The binder covered one face of the molybdopterin synthase sulfur carrier subunit from Agaricomycetes, a surface of strands and loops where exposed hydrophobic side chains lie beside several glutamates. It was a 66-residue minibinder that laid two helices across this face.

Target sequence: MSMSQIEVTVLYFAAASTAVGLTEERVALQPSFHLNALGDHLISLHPNCGLDKVLQSSQWSVDAEMVEDVDQVVLKGGEEIAIICPVSGG

Starting binder sequence: MSKKTKKLIKLIIWIADDLFMILKEAIEKENPEELMKQAAKVIRHLIKMLPKLEKEIEKDIAEANQ

Predicted structure:
Amino acid sequence: MSMSQIEVTVLYFAAASTAVGLTEERVALQPSFHLNALGDHLISLHPNCGLDKVLQSSQWSVDAEMVEDVDQVVLKGGEEIAIICPVSGG
Amino acid sequence: MSKKTKKLIKLIIWIADDLFMILKEAIEKENPEELMKQAAKVIRHLIKMLPKLEKEIEKDIAEANQ
Repeated sequence: MSMSQIEVTVLYFAAASTAVGLTEERVALQPSFHLNALGDHLISLHPNCGLDKVLQSSQWSVDAEMVEDVDQVVLKGGEEIAIICPVSGG
Repeated sequence: MSKKTKKLIKLIIWIADDLFMILKEAIEKENPEELMKQAAKVIRHLIKMLPKLEKEIEKDIAEANQ
């Protein structure tokens, strides 16, 4: 039996989807999870695929809203979080 | 153009580029089902972001006309 948790949906675009091998993932998190910790959490779920490098050049959205500061966002559960990255070899 | 609008435009361009790459590959495939499912997800996200860009553009236009 799991403890109290929230669930979010992570969308992987472009290089992020290539690295992880998924376009979408439902992720269980502790209540009141800070967005600034989600990157490391996803890297721990998908080790050795290059996601750490991809996230360094990526931007985040929460429910299709551009995130300006990951330190200011706390997840409540039910959010759709997108990892958006440049496509061309730039 | 405000900094917020410029950043949002860049983000939307990144998503659109991903969509076009997926569609280019899909049209060449004999069985493109997975690519089309992926495209639909990208399209859905882009559709949610476009009204937010429209709002920011209208805000910038209103400020320029003061």

At the start, helix 1 ran past the target's Met66, Gln59 and Ile84 toward Val87, while helix 2 crossed its Phe13 and Ala64 and met Glu24, Glu65 and Glu80. None of these binders was made or assayed; structures and outcomes alike were computed. Each variant was compared with its parent, the best design up to that point.

## Lys4Arg/Leu8Gln

Predicted binding improved after Lys4Arg/Leu8Gln. On helix 1, Lys4 had only grazed the target's Met66 and Glu68, whereas arginine lay against both and formed salt bridges with Glu65 and Glu68. Gln8 kept the leucine's contact with target Met66. A guanidinium group plausibly suited this acidic loop, although the pair could not apportion credit. Both substitutions were carried forward.

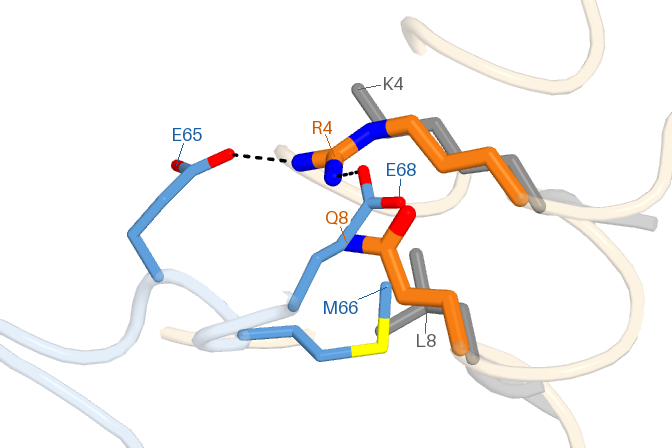
Lys4Arg/Leu8Gln beside target Glu65, Met66 and Glu68, with old side chains in gray, new ones in orange and target residues in blue. Only one of the repeated predictions is pictured each time, with dashes for its possible hydrogen bonds; the text goes by what most predictions agree on, which may be fewer bonds.

## Trp14Arg

Computed against the parent, Trp14Arg was strongly negative for binding. The tryptophan on helix 1 had spanned target Gln59, Ile84, Cys85 and Pro86, and with arginine the binder could not be placed reliably. A flexible, charged chain was probably a poor replacement for a broad ring on this largely nonpolar patch.

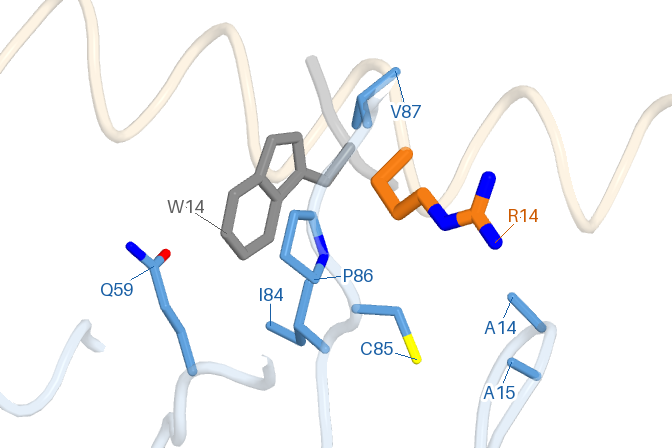
Trp14Arg among target residues including Gln59, Ile84, Cys85 and Pro86.

## Leu11Tyr

In the Leu11Tyr variant, modelled recognition of the target was far poorer. The binder's Leu11 had nestled among target Gln59, Met66 and Ile84. Tyrosine hydrogen-bonded to Gln59 but left Ile84, and along the same helix Arg4 and Lys7 came off target Met66, with Arg4 also losing its bridge to Glu65. The larger ring seemed to displace its neighbors, and leucine stayed.

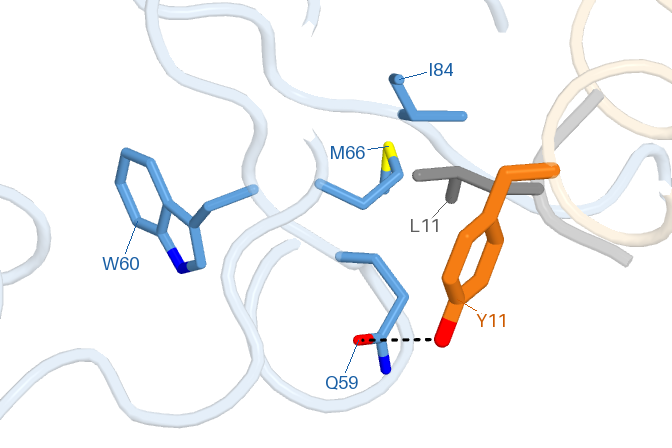
Leu11Tyr with target Gln59, Trp60, Met66 and Ile84.

## Lys41His

Carrying Lys41His, the binder was predicted to bind much like the parent. On helix 2, the lysine had hydrogen-bonded to target Thr23 and paired with Glu24. Histidine gave up that salt bridge but touched the target's Leu11, Phe13 and Thr23 and bonded to the backbone of Tyr12 and Thr23. Elsewhere, the binder's Lys48 and Met49 left target Ala64. Gains and losses apparently balanced, and lysine was retained.

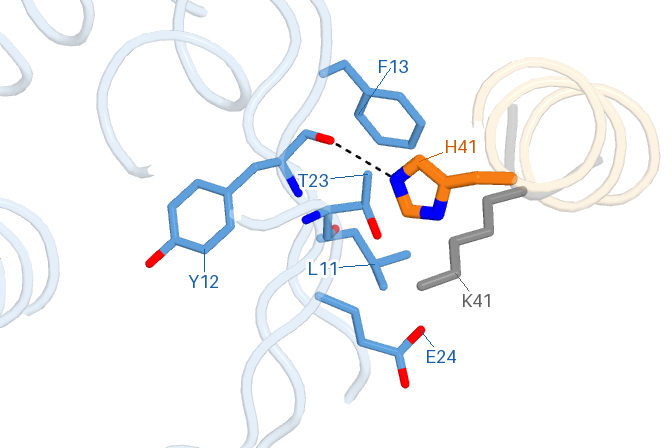
Lys41His with target Leu11, Tyr12, Phe13, Thr23 and Glu24.

## Arg4Val

For Arg4Val, the computed strength of binding shrank sharply. Valine merely brushed target Met66, and the salt bridges to Glu65 and Glu68 were gone. This isolated position 4 and suggested that reaching the acidic loop took length, positive charge or both.

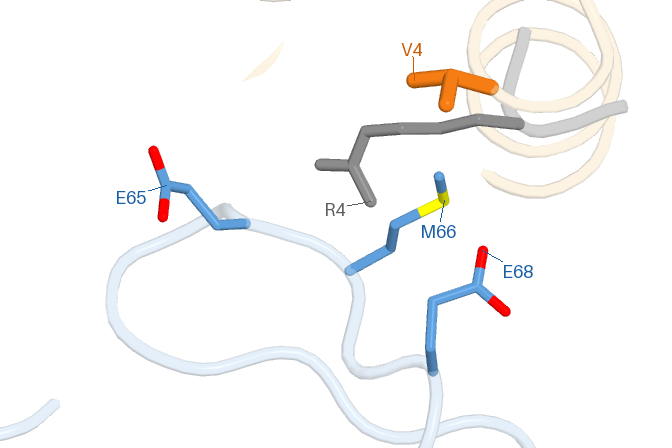
Arg4Val beside target Glu65, Met66 and Glu68.

## Ile15Glu/Asp18Ala

With Ile15Glu/Asp18Ala, affinity was expected to fall steeply. On helix 1, Ile15 had touched target Phe13 and Ile84, but glutamate kept only Ile84. Ala18 lost the aspartate's hydrogen bond to the backbone of target Ala14 and scarcely reached the surface. Either change could have been responsible, and neither was kept.

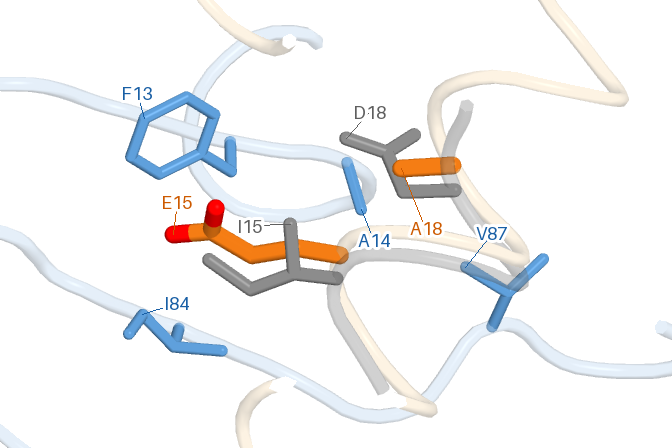
Ile15Glu/Asp18Ala with target Phe13, Ala14, Ile84 and Val87.

## Ile15Leu

Modelled binding improved after Ile15Leu. Leucine met the same target residues, Phe13 and Ile84, so its own contacts did not explain the gain. Different branching may have let the helices settle differently: the binder's Arg44 gained a salt bridge with target Glu80, and Lys41 came to rest against target Thr23. This variant became the parent.

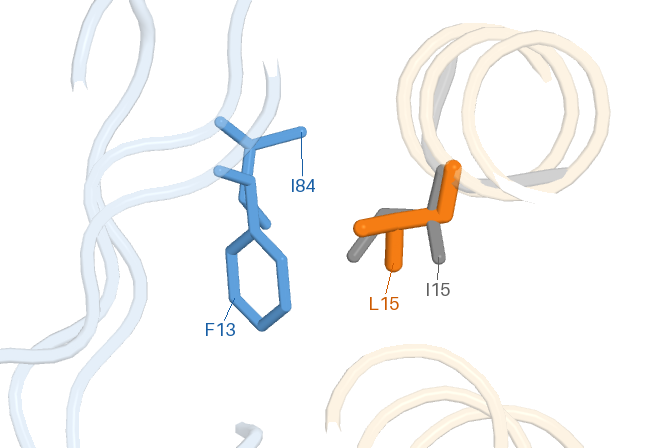
Ile15Leu against target Phe13 and Ile84.

## Glu56Met

Set against that parent, Glu56Met was computed to be positive for binding. The glutamate on helix 2 had made no lasting contact, whereas methionine lay against target Glu65 and Met66. The binder's Lys7 gained hydrogen bonds to target Gln59 and the Val67 backbone, and Gln8 to the target's Ala64 backbone, although Asp18 lost its bond to target Ala14. Removing a negative charge near the acidic loop and adding nonpolar surface could both have helped. Met56 was carried forward.

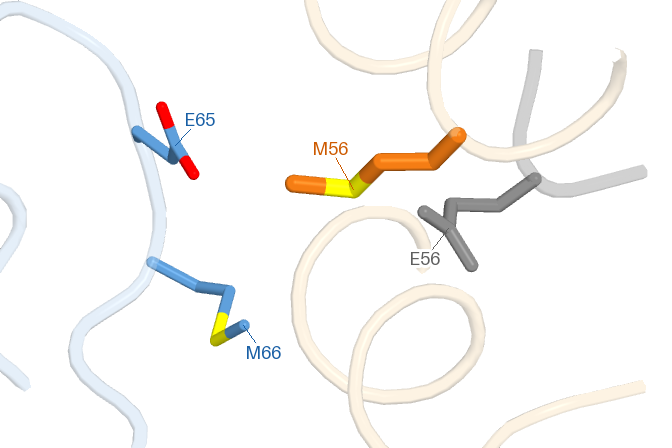
Glu56Met beside target Glu65 and Met66.

## Asp18Phe

In the Asp18Phe variant, predicted recognition was much poorer. The ring kept contact with target Ala14 and added Phe13, but farther along helix 1 Lys7 lost its hydrogen bonds and Arg4 left target Met66. Replacing the small polar side chain may have shifted the helix, at a cost the new contact did not repay.

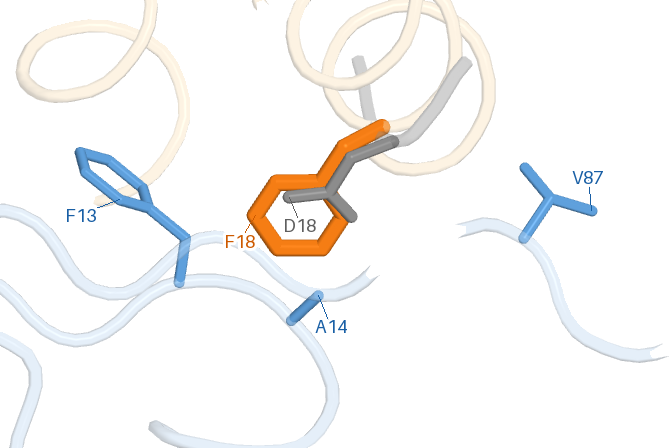
Asp18Phe with target Phe13, Ala14 and Val87.

## His45Arg

Carrying His45Arg, the binder was modelled to bind far worse. The histidine on helix 2 had fitted among the target's Leu11, Phe13, Ala64 and Ala82 while hydrogen-bonding to Ser61. Arginine kept only Phe13 and formed a salt bridge with Glu80. The site appeared to favor a compact polar ring over an additional ion pair.

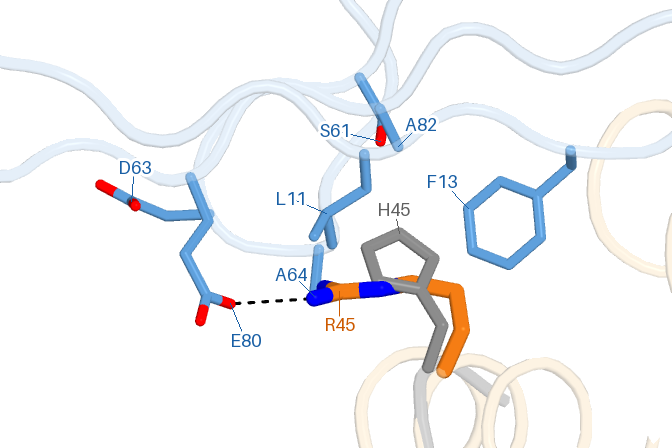
His45Arg among target residues including Leu11, Phe13, Ser61, Ala64, Glu80 and Ala82.

## Leu15Phe/Lys52Met

For Leu15Phe/Lys52Met, predicted binding strength dropped greatly. Phe15 still touched target Phe13 and Ile84, while Met52, on helix 2, stayed against target Glu65 without the lysine's salt bridge. The binder's Trp14 gained contacts, but Arg4 and Lys7 left target Met66. Crowding at position 15 and lost charge at 52 were both plausible causes, and the parent stood.

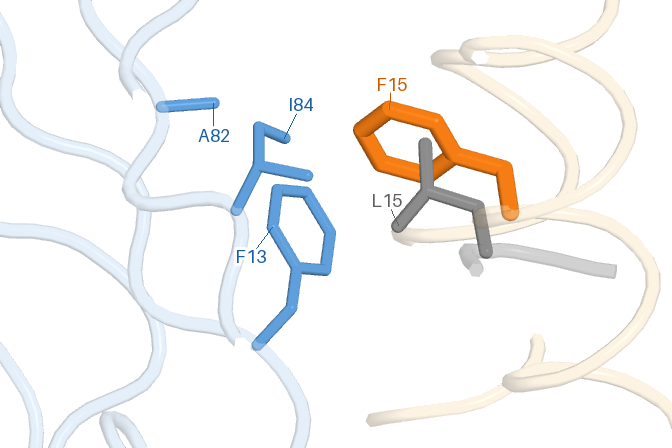
Leu15Phe with target Phe13, Ala82 and Ile84.

## Met49Arg

With Met49Arg, affinity was expected to decrease drastically. The methionine on helix 2 had rested on target Ala64, and the variant yielded no dependable bound arrangement. Despite the acidic residues nearby, this spot may have been too enclosed for a charged group.

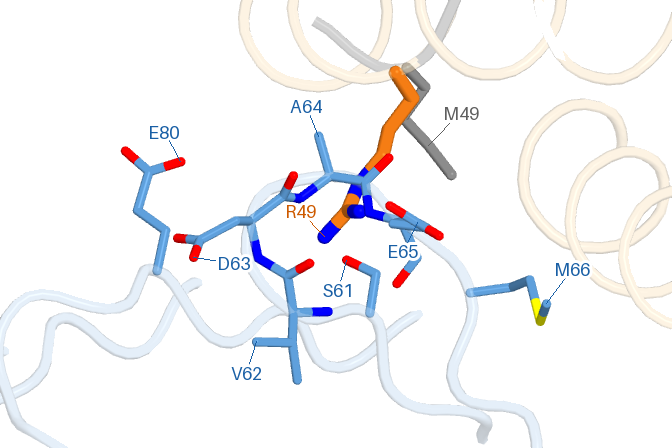
Met49Arg, laid onto the parent's pose, near target Ser61 through Met66 and Glu80.

## Lys7Arg/Asp18Tyr

Computed binding was greatly reduced after Lys7Arg/Asp18Tyr. Arg7 traded the lysine's hydrogen bonds to target Gln59 and Val67 for a salt bridge with Glu68, and Tyr18 bonded to the target's Ala14 backbone. Between them, Trp14 lost target Gln59 and Leu15 lost target Ile84. Helix 1 seemed less well seated, though neither substitution could be singled out, and both were discarded.

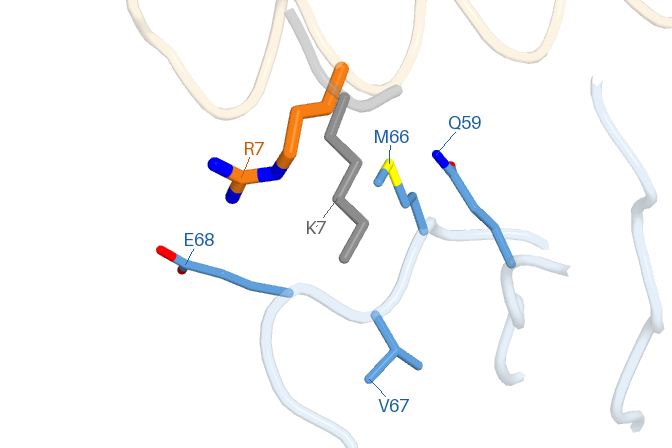
Lys7Arg with target Gln59, Met66, Val67 and Glu68.

## Arg4Val/Met49Asp

Relative to the parent, Arg4Val/Met49Asp was strongly negative for predicted binding. Arg4 had engaged target Met66 and Glu68, and Met49 had covered target Ala64; without them no trustworthy complex emerged. Arg4Val had already been costly alone in an earlier parent, so the aspartate's share remained unknown.

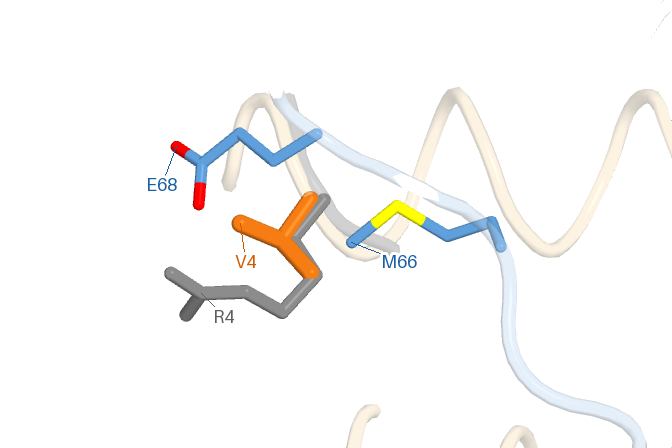
Arg4Val, with the variant superimposed on the parent's pose, beside target Met66 and Glu68.

## Leu15Glu

In the Leu15Glu variant, modelled recognition roughly equalled the parent's. Glutamate still touched target Phe13 and Ile84, perhaps through its methylene groups. The binder's Met21 gained target Val87, while His45 lost target Ser61, Ala64 and Ala82. These contacts did not readily explain the tolerance. The result hinted that Asp18Ala had mattered in the earlier Ile15Glu/Asp18Ala pair, although the parents differed. Leucine was kept.

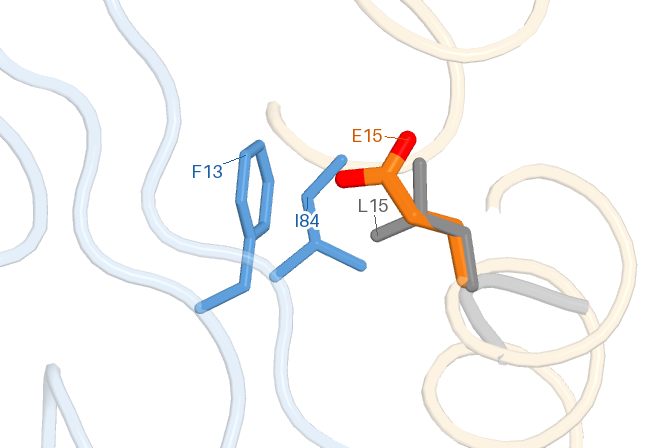
Leu15Glu against target Phe13 and Ile84.

## Lys7Thr/Asp18Met

Carrying Lys7Thr/Asp18Met, the binder was predicted to bind far worse. Lys7 had engaged target Gln59, Met66 and Val67, and Asp18 had touched target Ala14, but the variant's position on the target was too uncertain to read contacts from. Threonine was probably too short to replace the lysine's hydrogen bonds, though losing the aspartate could also have contributed.

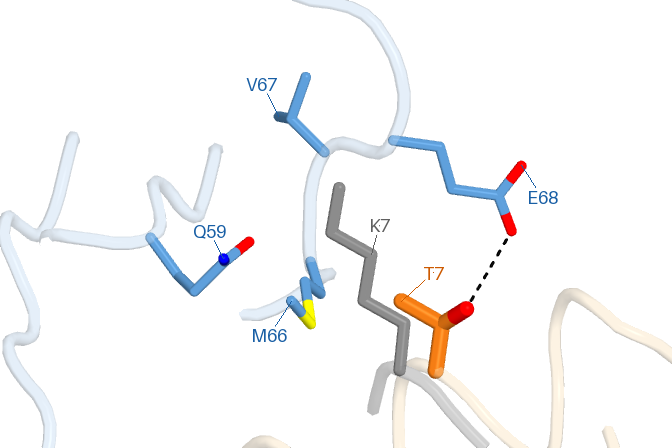
Lys7Thr with target Gln59, Met66, Val67 and Glu68.

## The final design and the target's preferences

The best design combined Lys4Arg/Leu8Gln/Ile15Leu/Glu56Met. It was predicted to bind far better than the start, with a confidently modelled interface.

Final binder sequence: MSKRTKKQIKLIIWLADDLFMILKEAIEKENPEELMKQAAKVIRHLIKMLPKLEKMIEKDIAEANQ

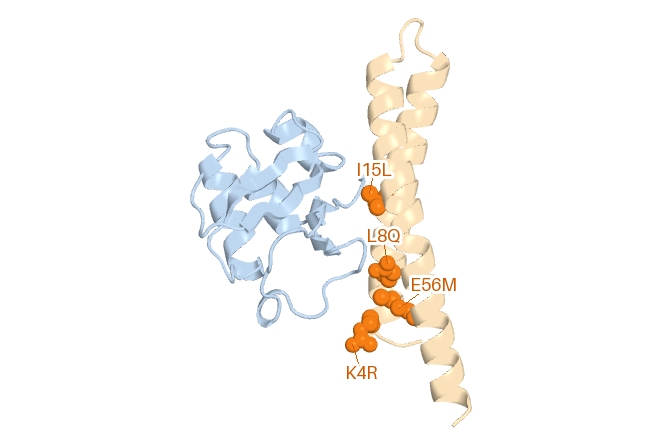
The whole final complex, with the target in pale blue, the binder in pale orange and side chains that differ from the start as orange spheres.

On binder helix 1, the predictions favored a broad aromatic ring at position 14 and medium aliphatic side chains at 11 and 15, gathered around target Ile84, although 15 also tolerated glutamate. On helix 2, they favored histidine at 45, beside target Phe13 and Ser61, and methionines at 49 and 56, along the target's Ala64 to Glu68 loop. That loop also suited long basic side chains from the binder, with Arg4 and Lys52 pairing with its glutamates and Lys7, like the neutral Gln8, bonding to its backbone. Binder position 41 accepted lysine or histidine.

The predictions disfavored arginine at binder positions 14, 45 and 49, tyrosine at 11 and a short nonpolar side chain at 4. They also argued for keeping the binder's Asp18, since every variant that replaced it fared far worse, though only phenylalanine was tried alone.